A tryptophan, in the company of two phenylalanines and two arginines, marks the binding site on this target, a DUF2384 domain-containing protein from Colwellia.

Target sequence: MKNDTERLAAITKAAQAFFVNDNKAAKRWLNHPVRGLDNKRPIDMINTDENASIVLNLIGCLDHGMFV

Starting nanobody: QVQLQESGGGLVQPGGSLRLSCAASGLIDSIAFVGWFRQAPGKEREFVAMINIYKDRTDYADSVKGRFTISRDNGKNTVYLQMDSLKPEDTAVYYCAAISMQDVGYNLDSSFGSWGQGTQVTVSS

All structures and outcomes here come from comparing computed models, not from measurements. Each design modifies the parent, the best binder so far.

## Design 1

Does p.Arg57Gln + p.Met101Phe + p.Leu108Trp make the nanobody bind better? No, predicted binding is worse. Binder Met101, in CDR3, nestles against target Phe18, Phe19, Trp29 and Leu62, while the other two positions make little or no contact. Rigid phenylalanine may fit this patch poorly, but the variant cannot be placed reliably and no substitution is isolated.

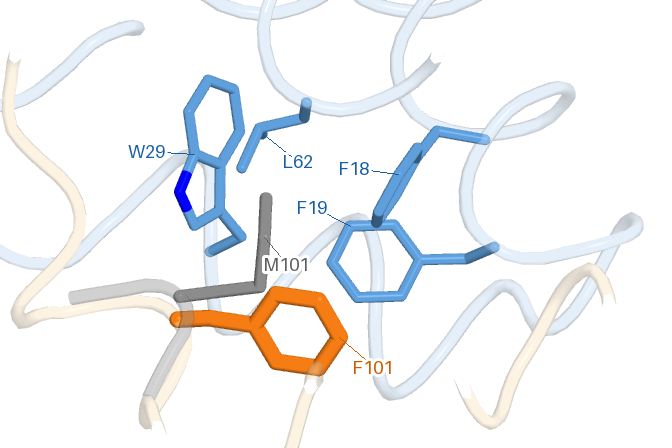
p.Met101Phe beside target Phe18, Phe19, Trp29 and Leu62, with the old side chain gray, the new orange and the target blue. Throughout, dashed lines are the polar contacts of just the one model drawn; the text counts only contacts that most of the models share.

## Design 2

Would p.Gln102Lys hurt binding? No, little effect is predicted. Lysine loses glutamine's contacts with target Trp29 but still touches target His32. The backbone hydrogen bond to target Arg35, which needs no particular side chain, survives. The parent stays.

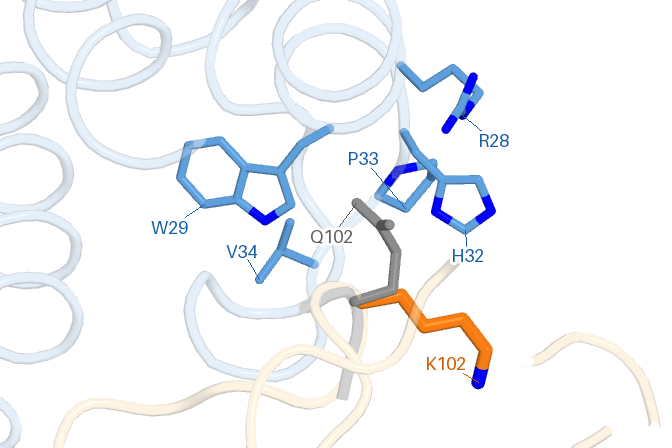
p.Gln102Lys beside target Trp29 and His32.

## Design 3

Should p.Met101Glu be avoided in this parent? Yes, predicted binding drops. No reliable arrangement emerges, plausibly because a charge replaces methionine against a greasy target patch.

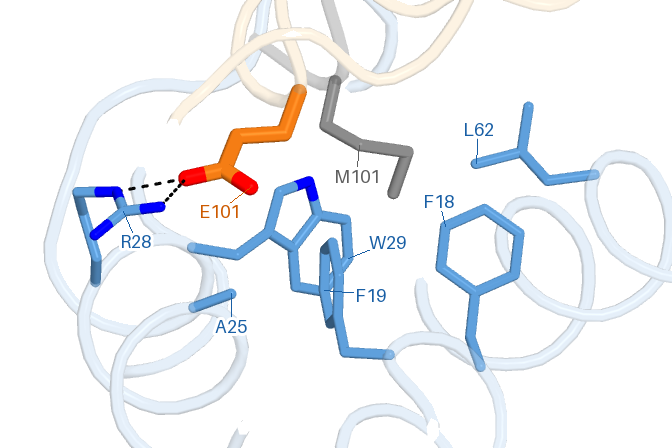
p.Met101Glu beside target Phe18, Phe19, Arg28 and Trp29.

## Design 4

What is the call on p.Val104Ala + p.Tyr106Phe + p.Gly113Asp: keep, cut or indifferent? Keep; predicted binding improves. Binder Phe106 lies against target Asn57, Leu58 and Cys61, whereas tyrosine has no lasting contact, so shedding the hydroxyl may help. Binder Ala104 gives up target Leu58 but retains Leu62 and the backbone bond to Gly36. Binder Asp113 has no partner, and contacts with target Phe67 appear elsewhere. Credit belongs to the set.

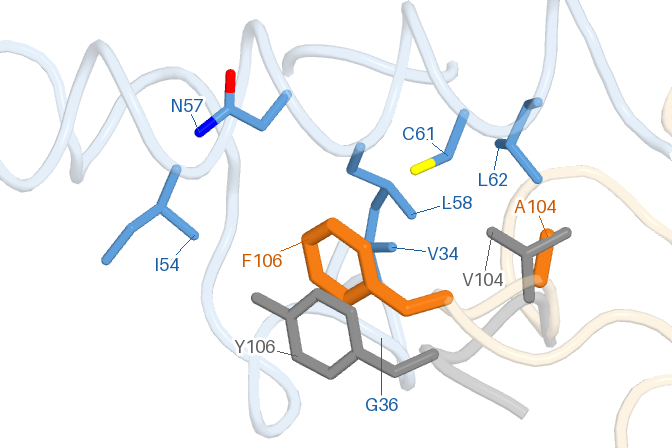
p.Val104Ala + p.Tyr106Phe beside target Asn57, Leu58, Cys61 and Leu62.

## Design 5

Does p.Asp109Arg + p.Ser110Glu improve binding? No, the prediction hardly moves, and the parent stays. Neither new residue engages the target. Contacts with target Gly65 and Phe67 disappear, suggesting they are dispensable.

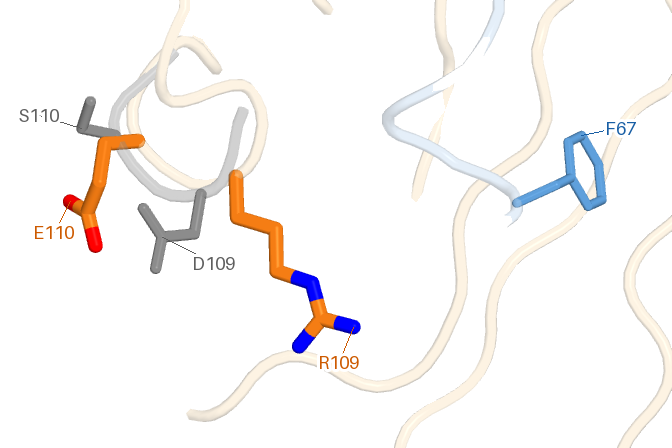
p.Asp109Arg + p.Ser110Glu with target Phe67.

## Design 6

Would p.Ala32Ile + p.Met101Glu + p.Asp109Arg weaken binding? No, it is predicted to help greatly, and becomes the parent. Binder Glu101 forms a salt bridge with target Arg28 while preserving methionine's backbone bond to target Trp29. Binder Ile32 reaches target Phe18 and Phe19, where alanine reaches only Phe18. Binder Arg109 again lets go of target Phe67. Since glutamate alone fares badly in design 3, isoleucine may be covering the hydrophobic surface methionine vacates.

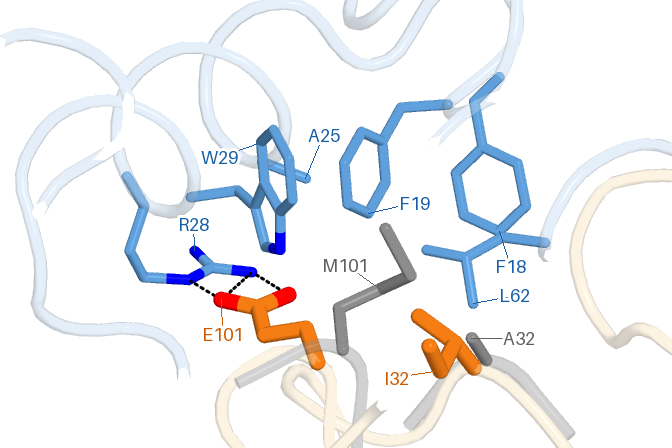
p.Ala32Ile + p.Met101Glu beside target Phe18, Phe19, Arg28 and Trp29.

## Design 7

Should p.Glu101Phe be avoided? Yes, modelled binding falls. The ring touches target Arg28, Trp29 and His32 but loses Phe19 and the salt bridge to Arg28. Bulk apparently cannot replace that charge pairing.

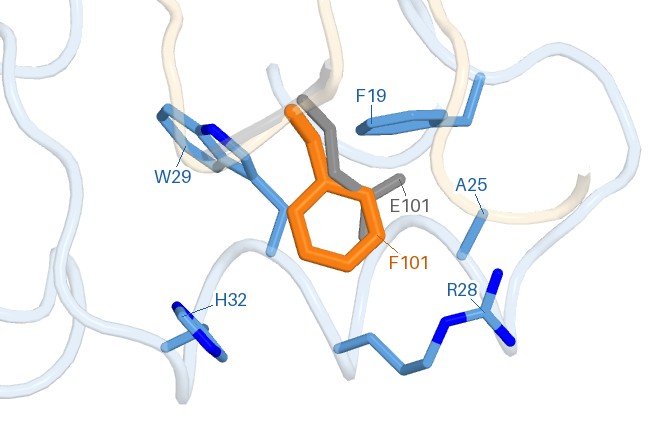
p.Glu101Phe beside target Arg28, Trp29 and His32.

## Design 8

Is p.Gln102Lys one to keep, cut or shrug at in this parent? Keep; computed binding improves. Lysine leaves target Trp29 and His32 and retains the backbone bond to target Arg35, despite approaching its like charge. Binder Asp113, absent from design 2, now forms a salt bridge with that arginine, which may explain the different outcome.

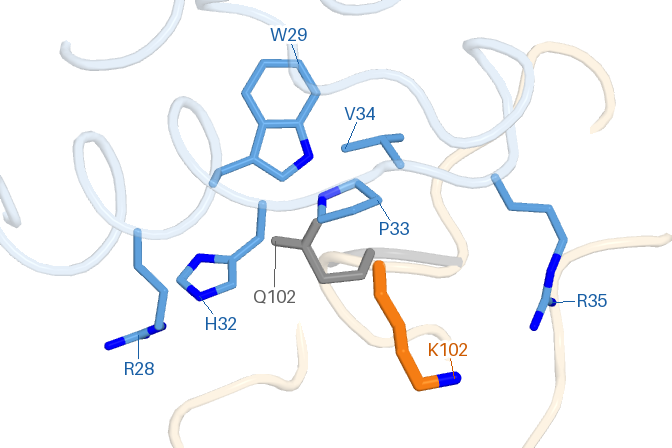
p.Gln102Lys beside target Trp29, His32 and Arg35.

## Design 9

Does p.Asp59Pro + p.Asp103Asn + p.Ala104Leu strengthen binding? No, it is predicted to weaken it. Binder Asn103 offers target Arg35 hydrogen bonds in place of aspartate's salt bridge. Binder Leu104 reaches target Trp29, binder Glu101 stops resting on that ring, and binder Pro59 loses marginal contacts. Lost charge, crowding or proline's stiffness could each contribute.

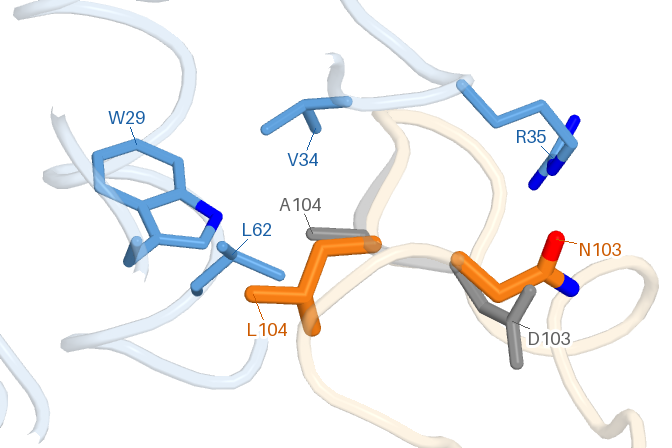
p.Asp103Asn + p.Ala104Leu beside target Trp29, Arg35 and Leu62.

## Design 10

Would p.Asp29Thr + p.Phe106Ser + p.Arg109Phe hurt? Yes, it is predicted to hurt badly. Binder Phe106 covers target Ile54, Asn57 and Leu58, whereas small, polar serine touches only target Cys61. That loss is the likeliest cause, though not isolated: binder Thr29 preserves a backbone bond to target Arg28, and binder Phe109 increases contact with target Met66.

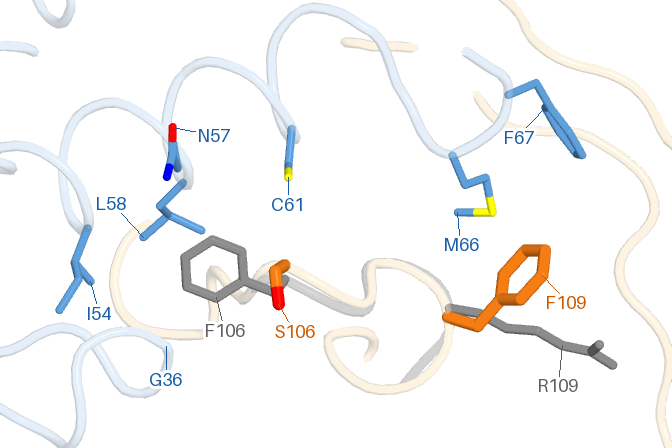
p.Phe106Ser + p.Arg109Phe beside target Ile54, Leu58, Cys61 and Met66.

## Design 11

Should p.Asp29Tyr + p.Phe33Arg + p.Arg57Gly be avoided? Yes, predicted binding drops sharply. The set puts a charge where binder Phe33 meets target Phe18 and Leu62, and removes binder Arg57, which bonds to the backbone of target Asp63. It also adds bulk near target Arg28. Without a trustworthy model of the complex, these remain suspects only.

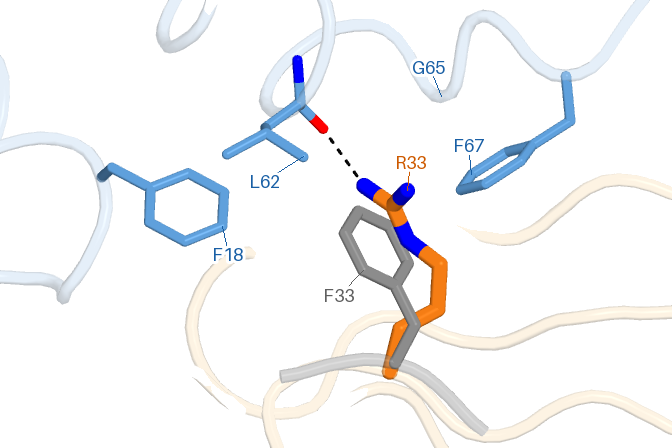
p.Phe33Arg beside target Phe18 and Leu62.

## Design 12

Keep, cut or indifferent for p.Asn52Ser + p.Asp56Gly? Keep; modelled binding improves. Binder Ser52 only grazes target Phe18, which asparagine rests against, and binder position 56 has no steady partner before or after. The contacts do not explain the gain.

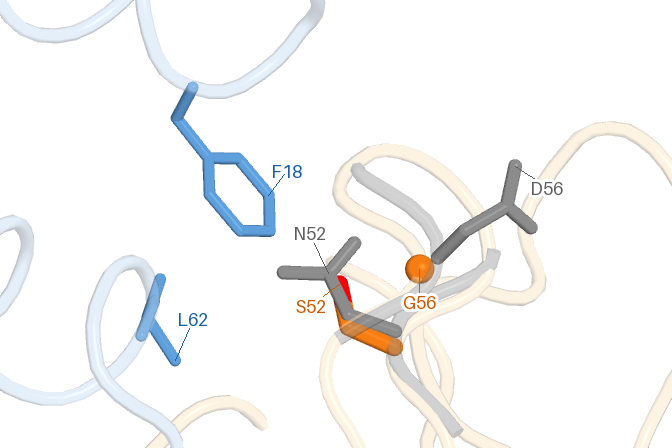
p.Asn52Ser + p.Asp56Gly with target Phe18 and Leu62.

## Design 13

Does p.Ser30Leu + p.Ser100Leu make binding better? Yes, predicted binding goes up, and both carry forward. Neither serine engages the target, nor does binder Leu100. Binder Leu30 now leans on target Arg28, perhaps using its hydrocarbon stem, though either leucine could contribute.

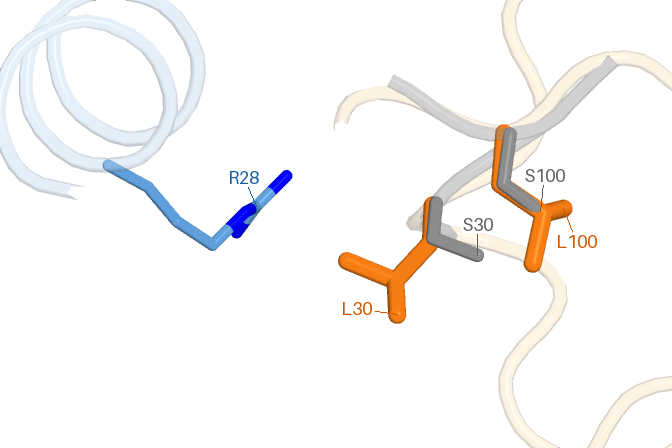
p.Ser30Leu + p.Ser100Leu with target Arg28.

## Design 14

Would p.Tyr54Trp + p.Asp59Thr loosen the complex? No, no real effect is expected, and the parent stays. Binder Trp54 extends tyrosine's contact with target Phe19 to Asp22 and Ala25, and binder Thr59 bonds to the backbone of target Gly65. Binder Phe33 loses target Phe18, possibly offsetting these additions.

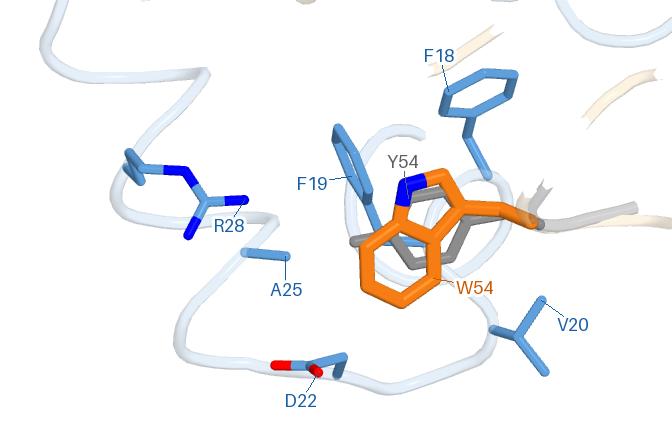
p.Tyr54Trp beside target Phe19, Asp22 and Ala25.

## Design 15

Should p.Leu30Tyr + p.Tyr54Lys + p.Asp59Val be avoided? Yes, computed binding declines. Binder Lys54 gains a salt bridge with target Asp22, binder Tyr30 still meets target Arg28, and binder Val59 has no partner. The new charge pair may not repay removing an aromatic neighbour from target Phe19, which also loses binder Glu101.

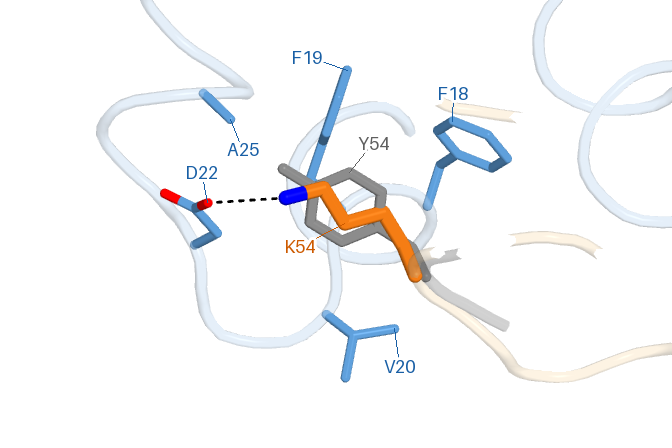
p.Tyr54Lys beside target Phe19 and Asp22.

## Design 16

What about p.Phe33Ser: keep, cut or indifferent? Cut; predicted binding worsens. Serine reaches neither target Phe18 nor Leu62, both of which the ring touches. This lone substitution suggests that hydrophobic cover matters here.

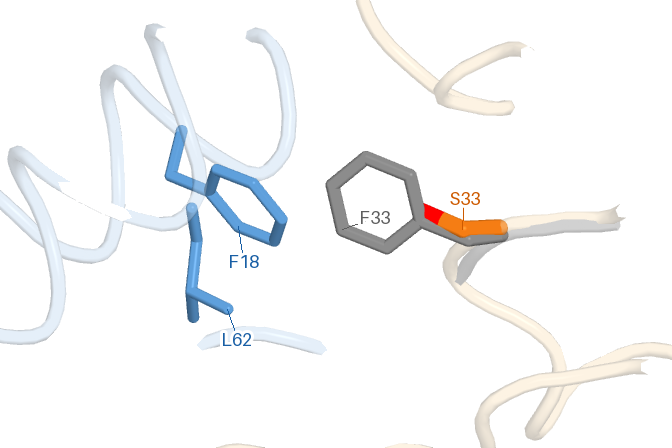
p.Phe33Ser beside target Phe18 and Leu62.

## Design 17

Does p.Phe33Met + p.Asp59Met improve binding? No, predicted binding stays about level, so the parent remains. Binder Met33 loses target Phe18 and merely brushes Leu62. However, binder Ile32 picks up that leucine and binder Met59 gains target Gly65 and Phe67, which may compensate.

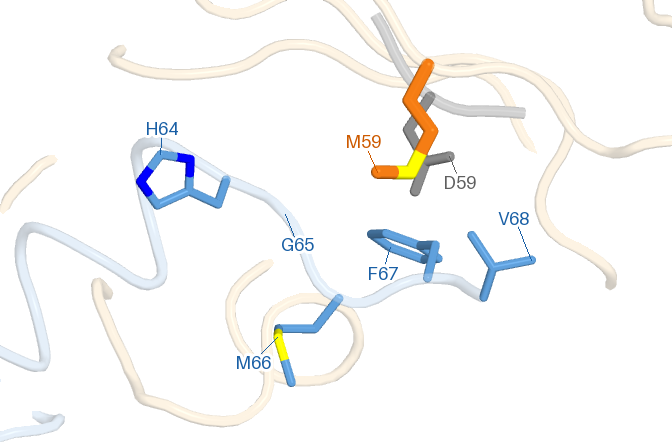
p.Asp59Met beside target Gly65 and Phe67.

## What this target wants

Design 13 is the overall best, with a confidently modelled interface and far better predicted binding than the start.

Final sequence: QVQLQESGGGLVQPGGSLRLSCAASGLIDLIIFVGWFRQAPGKEREFVAMISIYKGRTDYADSVKGRFTISRDNGKNTVYLQMDSLKPEDTAVYYCAAILEKDAGFNLRSSFDSWGQGTQVTVSS

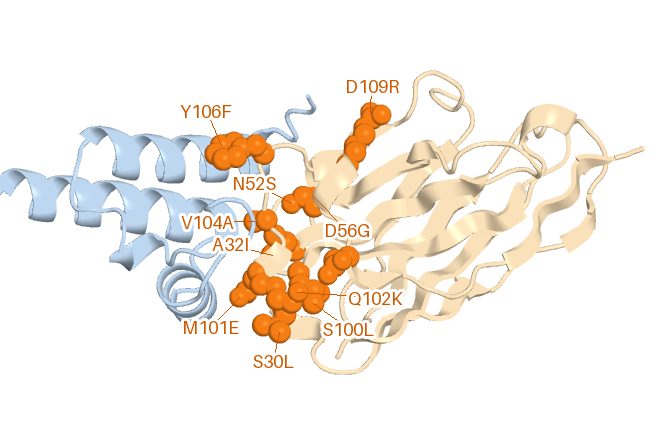
The final complex, with the target pale blue, the binder pale orange and substituted side chains as orange spheres.

The predictions favor hydrophobic cover on two patches: binder Ile32, Phe33 and Tyr54 over target Phe18, Phe19 and Leu62, and binder Phe106 along target Ile54, Asn57 and Leu58.

Around these, they favor complementary charges. Binder Glu101 pairs with target Arg28, which binder Leu30 also touches. Binder Asp103 and Asp113 pair with target Arg35, and binder Lys55 with target Asp63. The backbone of binder residues 101, 102 and 104 bonds to target Trp29, Arg35 and Gly36, and a small alanine suffices at 104.

In the binder, they argue against serine at 33, phenylalanine at 101, and Glu101 introduced alone into the starting design. Less directly, combined substitutions warn against arginine at 33, lysine at 54, serine at 106, and neutralizing 103 while enlarging 104.